Mutating a minibinder against a Lachnospiraceae N-acetyltransferase domain

The surface our binder covers runs from a helical patch, rich in glutamates and methionines, across neighbouring strands and their loops. It belongs to an N-acetyltransferase domain-containing protein from Lachnospiraceae. The binder has 92 residues and three helices.

Here is the target: MSVNLRKMTSKEYDVFYEYSINNHASELMKEMDISFEDALSQTEAEVQEMLPDGMNTKDNSLMVIEDIPGSRNVGSIWYLYEVTDGVQQIFLCDFVIDESERKKGYATEALSVMERNAIEYGCKVSVLFVAKENEPAQKLYAKCGYIFHREQDDGMYLKKKL

And here is the starting binder: SEKEMSKVVGEVYKKQLKVLRKQLPLLEFFPKLLKQFRKNMKEARKILEEAFKEYGGDKEKIKEVAKELNKELRKWIKEKAKEVLEEERKLQ

Every structure and every effect on binding here is computed by a predictive model, not measured. Each design mutates the best binder so far, which we call the parent.

1. We begin with L26->F, M41->E and Q92->R. Loop residue L26 rests on the target's E82 and T84, M41 in helix 2 on its M32, and terminal Q92 on its D85. This variant is predicted to bind far more weakly than the parent. The model cannot place it reliably. A charge against methionine may be costly, but the three effects cannot be separated.

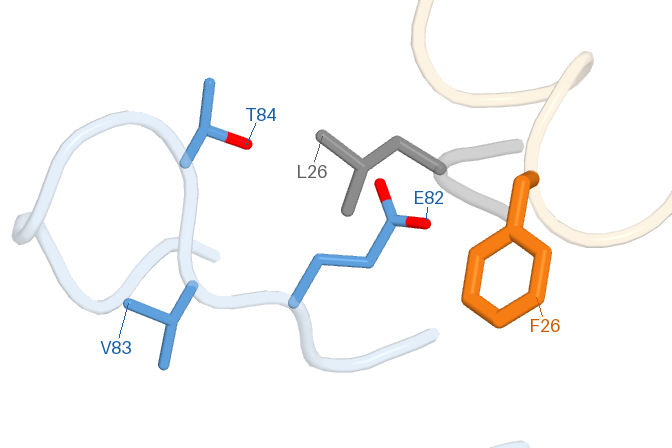
L26->F overlaid on the parent's pose near target E82, V83 and T84, with the old side chain gray, the new one orange and target residues blue. These views use one predicted model apiece and draw its polar contacts as dashes; the text goes by what most predictions agree on, which may be fewer bonds.

2. Next come P25->L, E28->D and L34->Y. Loop residue P25 grazes the target's E82. In helix 2, L34 lies against target E46, while E28 hydrogen-bonds to E82, T84, Q89 and Y157 and leans on F91, its charge close to that of E82. The combination is a large predicted loss for binding. No dependable pose emerges. Aspartate keeps the like charge and shortens the reach, which may contribute.

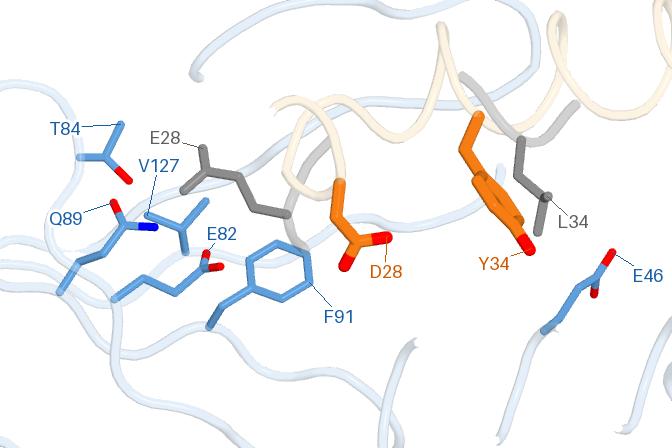
E28->D and L34->Y overlaid on the parent's pose, with target E46, E82, Q89 and F91.

3. Now consider Y13->K, L27->Y and R89->M. Y13 in helix 1 touches target M32 and Q42 and hydrogen-bonds to E46. L27, opening helix 2, sits on target M50 and L80, its backbone bonded to E82; R89 in helix 3 meets D85. With these mutations, the modelled complex is much weaker. Its arrangement is uncertain, though tyrosine may be too bulky at 27.

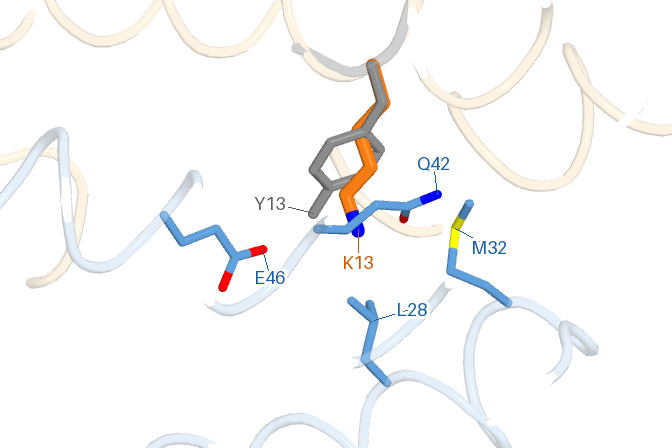
Y13->K overlaid on the parent's pose, with target L28, M32, Q42 and E46.

4. P31->D changes a helix 2 proline that just brushes the target's Y157. If it goes ahead, the parent is expected to remain the better binder by far. The variant has no trustworthy pose. Perhaps another acid is poorly tolerated near the binder's E28 and the target's E82.

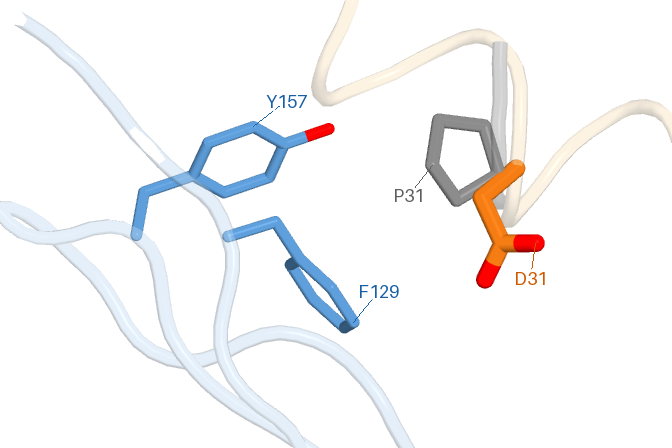
P31->D overlaid on the parent's pose, with target F129 and Y157.

5. We turn to G10->A, R21->Q and L34->I. In helix 1, G10 skims target Q42, and R21 lies along E49, hydrogen-bonding to its backbone; L34 touches E46. This variant is expected to bind much less well than the parent. We get no reliable contacts, but losing a positive charge beside E49 is one plausible cause.

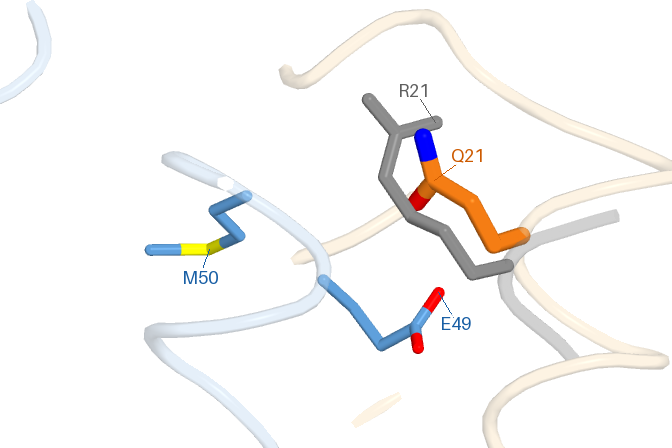
R21->Q, with target E49 and M50.

6. This design combines Y13->W, E28->D and F29->E. Y13 bonds to target E46, E28 bonds to the strands, and F29 in helix 2 covers T84 and R150. Together the mutations are a heavy predicted loss for binding. The placement is unresolved. Adjacent acids near the target's E82 could be unfavorable, as could the larger ring at 13.

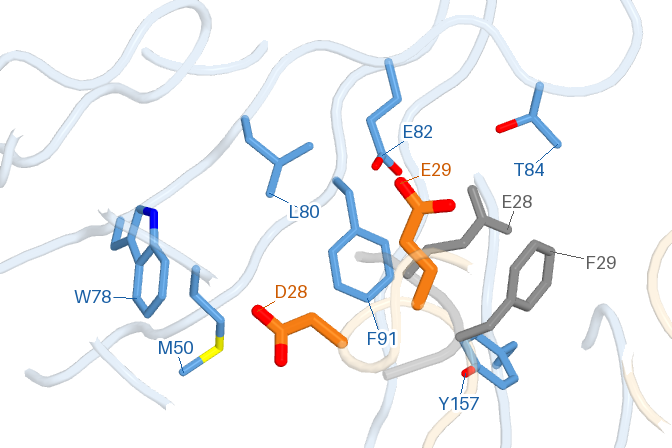
E28->D and F29->E overlaid on the parent's pose, with target L80, E82, T84, F91 and Y157.

7. L91->P alters the end of helix 3, where leucine leans on the target's R150. When it is introduced, the computed complex is far weaker, with no convincing pose. Proline lacks a backbone NH, so it may distort the helix end as well as giving up leucine's contact.

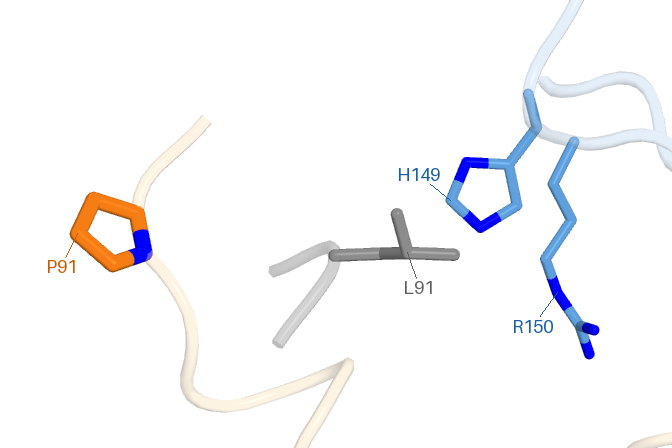
L91->P overlaid on the parent's pose, with target H149 and R150.

8. Take Y13->I, R21->G and R38->Q. Y13 and R21 bond to target E46 and E49, respectively. R38 in helix 2 touches target L28 and forms salt bridges with E31 and E46. If these go ahead, the parent is predicted to stay far ahead. The model finds no secure fit. Removing two arginines from an acidic patch probably hurts, though neither is tested alone here.

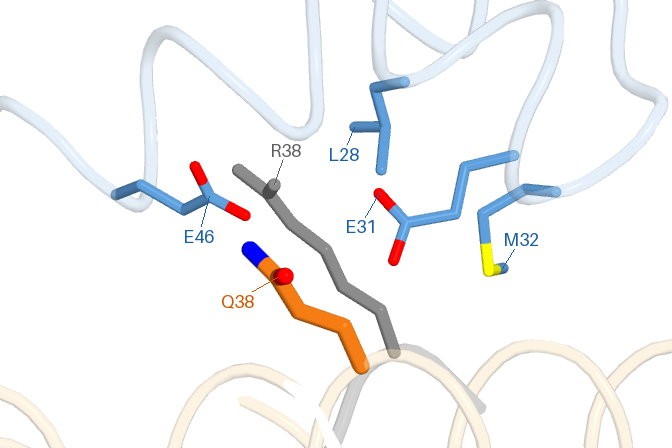
R38->Q overlaid on the parent's pose, with target L28, E31, M32 and E46.

9. R21->Y replaces only the arginine lying along the target's E49. The variant is predicted to show much weaker binding than the parent. Its pose is unreliable. Like glutamine and glycine earlier, tyrosine is uncharged, suggesting that this position needs a long, positive side chain.

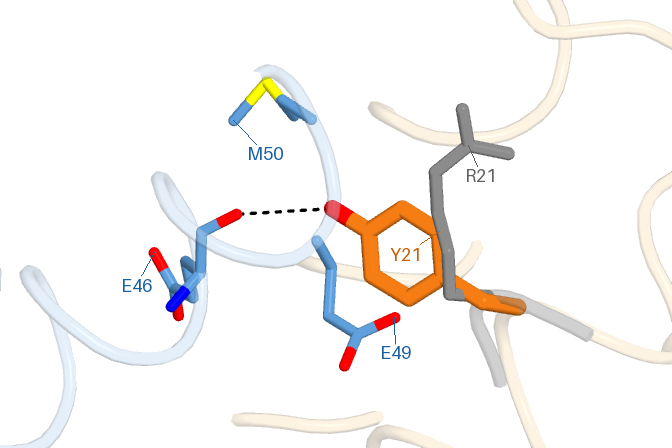
R21->Y, with target E46, E49 and M50.

10. Here we have Y13->H, F30->V and K32->S. Y13 reaches target M32, Q42 and E46; in helix 2, F30 rests on M50 and K32 on Q152. The set is a major predicted loss for binding. No credible complex results. All three side chains shrink, so lost packing may be responsible.

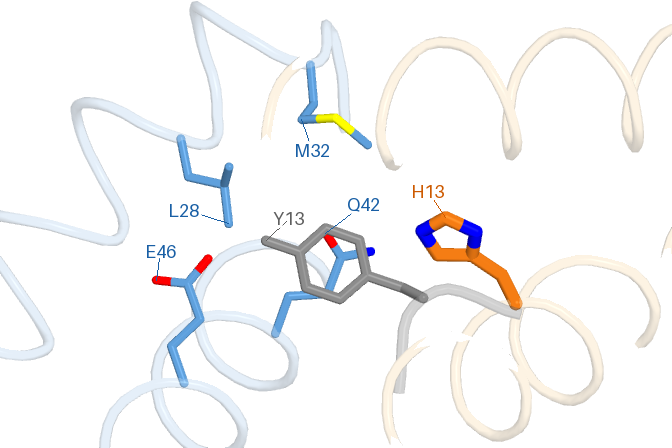
Y13->H overlaid on the parent's pose, with target L28, M32, Q42 and E46.

11. K32->V, L34->F and K42->E all fall in helix 2. K32 meets target Q152, L34 meets E46, and K42 lightly touches E31 and M32. With these mutations, the predicted complex is much weaker. Its geometry is in doubt, but reversing a charge beside the target's E31 could bring repulsion.

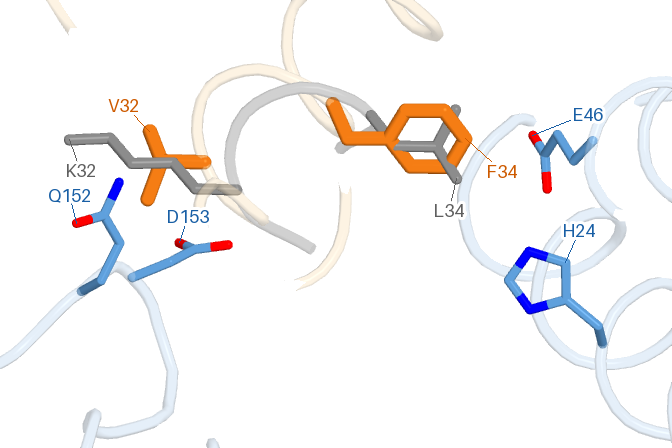
K32->V and L34->F, with target H24, E46, Q152 and D153.

12. Q92->H changes the terminal residue, which lies against the target's D85. If it goes ahead, the parent is expected to be roughly matched as a binder. Histidine only grazes D85, suggesting that this contact matters little. We keep the starting design as parent.

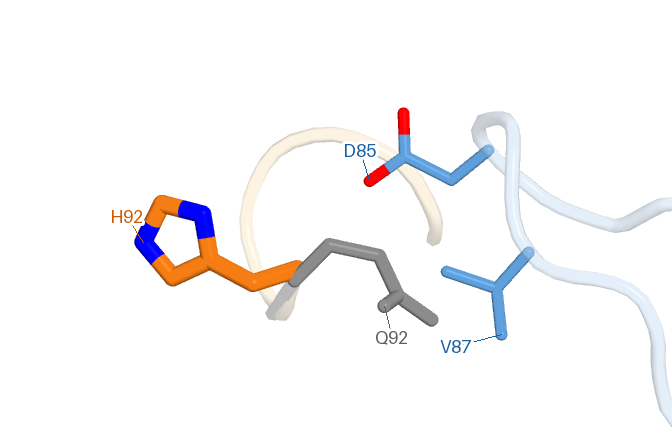
Q92->H, with target D85 and V87.

13. Now come L27->A, E28->T and P31->D. L27 sits on target M50 and L80, E28 bonds to the strands despite the nearby charge of E82, and P31 brushes Y157. This variant is predicted to bind more strongly than the parent, and we carry all three forward. A27 retains leucine's partners. T28 hydrogen-bonds to target E82 and Q89, while D31 meets F91 and hydrogen-bonds to Y157. Elsewhere, binder F30 and K35 gain contacts with E49 and F129, respectively, while helix 1 loses some, including the salt bridge from K18 to target E49. Since P31->D alone fared badly, context matters: removing the charge at 28 may relieve repulsion and accommodate an acid at 31.

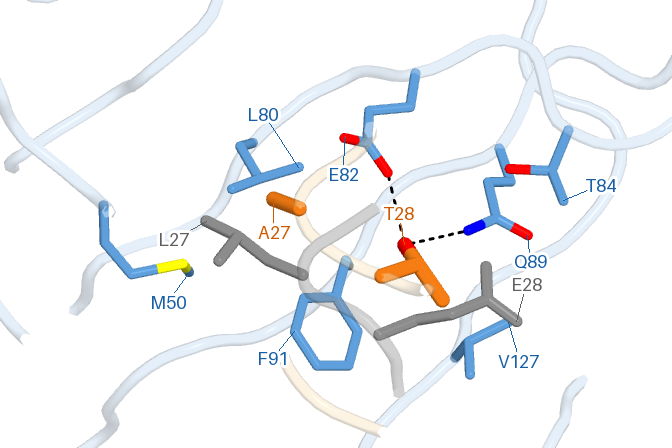
E28->T and L27->A, with target M50, L80, E82, Q89 and F91.

14. L26->T changes the loop leucine, which in this parent rests on the target's E82. It is a predicted gain for binding, and joins the parent. Threonine only skims target E82, V83 and T84, while the binder's R38 gains a hydrogen bond to H24. A smaller, polar residue may let the binder settle better, though the local contacts do not explain the gain.

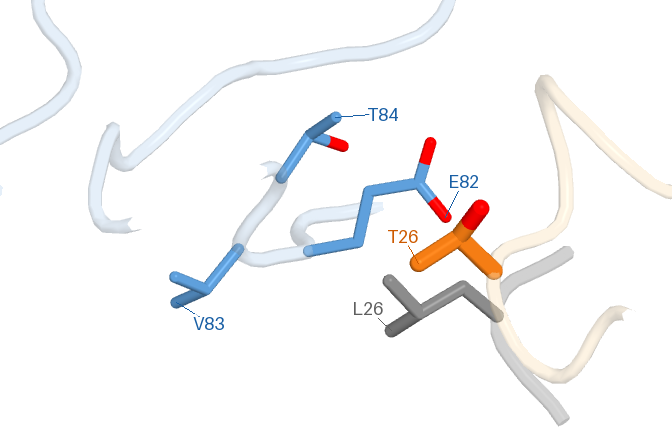
L26->T, with target E82, V83 and T84.

15. We look at F29->L, K32->Y and Q92->N. F29 touches target T84, and Q92 grazes D85. K32 now lies on target Y157 and the like-charged R150, with backbone hydrogen bonds to Q152 and Y157. When these mutations are introduced, the modelled complex is tighter, so all three stay. Y32 keeps those backbone bonds and lies against R150, Q152 and Y157. L29 just reaches R150, and N92 hydrogen-bonds to target K159. Binder R21 loses its bond to the E49 backbone. Replacing a repelled lysine with a ring that can sit against arginine may help, but no mutation is isolated.

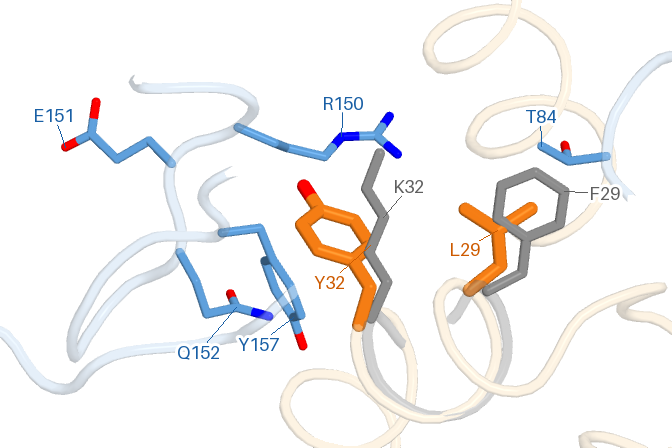
K32->Y and F29->L, with target T84, R150, Q152 and Y157.

That design is the best overall, with a confidently modelled interface and far better predicted binding than the start. It carries L26->T, L27->A, E28->T, F29->L, P31->D, K32->Y and Q92->N.

Its sequence is: SEKEMSKVVGEVYKKQLKVLRKQLPTATLFDYLLKQFRKNMKEARKILEEAFKEYGGDKEKIKEVAKELNKELRKWIKEKAKEVLEEERKLN

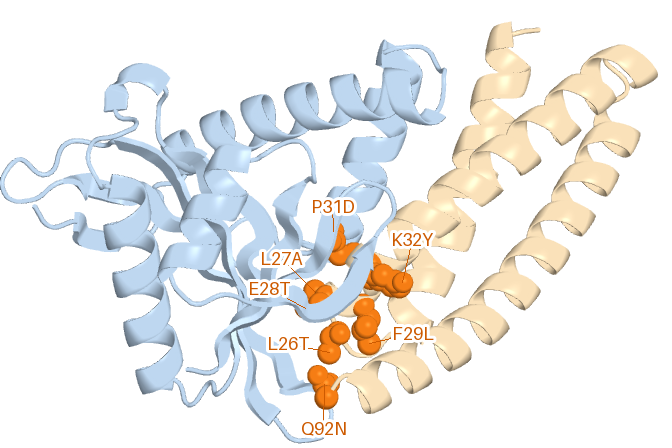
The whole final complex, with the target pale blue, the binder pale orange and side chains that differ from the start as orange spheres.

So what does this target want? On its acidic helices, the predictions favor long, positive binder side chains: R21 along E49, and R38 bridging E31 and E46. They also favor retaining Y13 and L34 against target E46, and F30 on M50, though these were only changed in combinations.

At the strands, they favor compact, uncharged binder residues at 26 to 28, with threonine at 28 bonding to target E82 and Q89. In that setting, aspartate at 31 and tyrosine at 32 engage the target's Y157, with the ring also meeting R150 and Q152. Binder L91 contacts that same arginine, while position 92 seems more tolerant.

The predictions argue against tyrosine at binder position 21, proline at 91, and adding an acid at 31 while E28 remains. More tentatively, avoid like charges facing the target's E31, E82 or R150.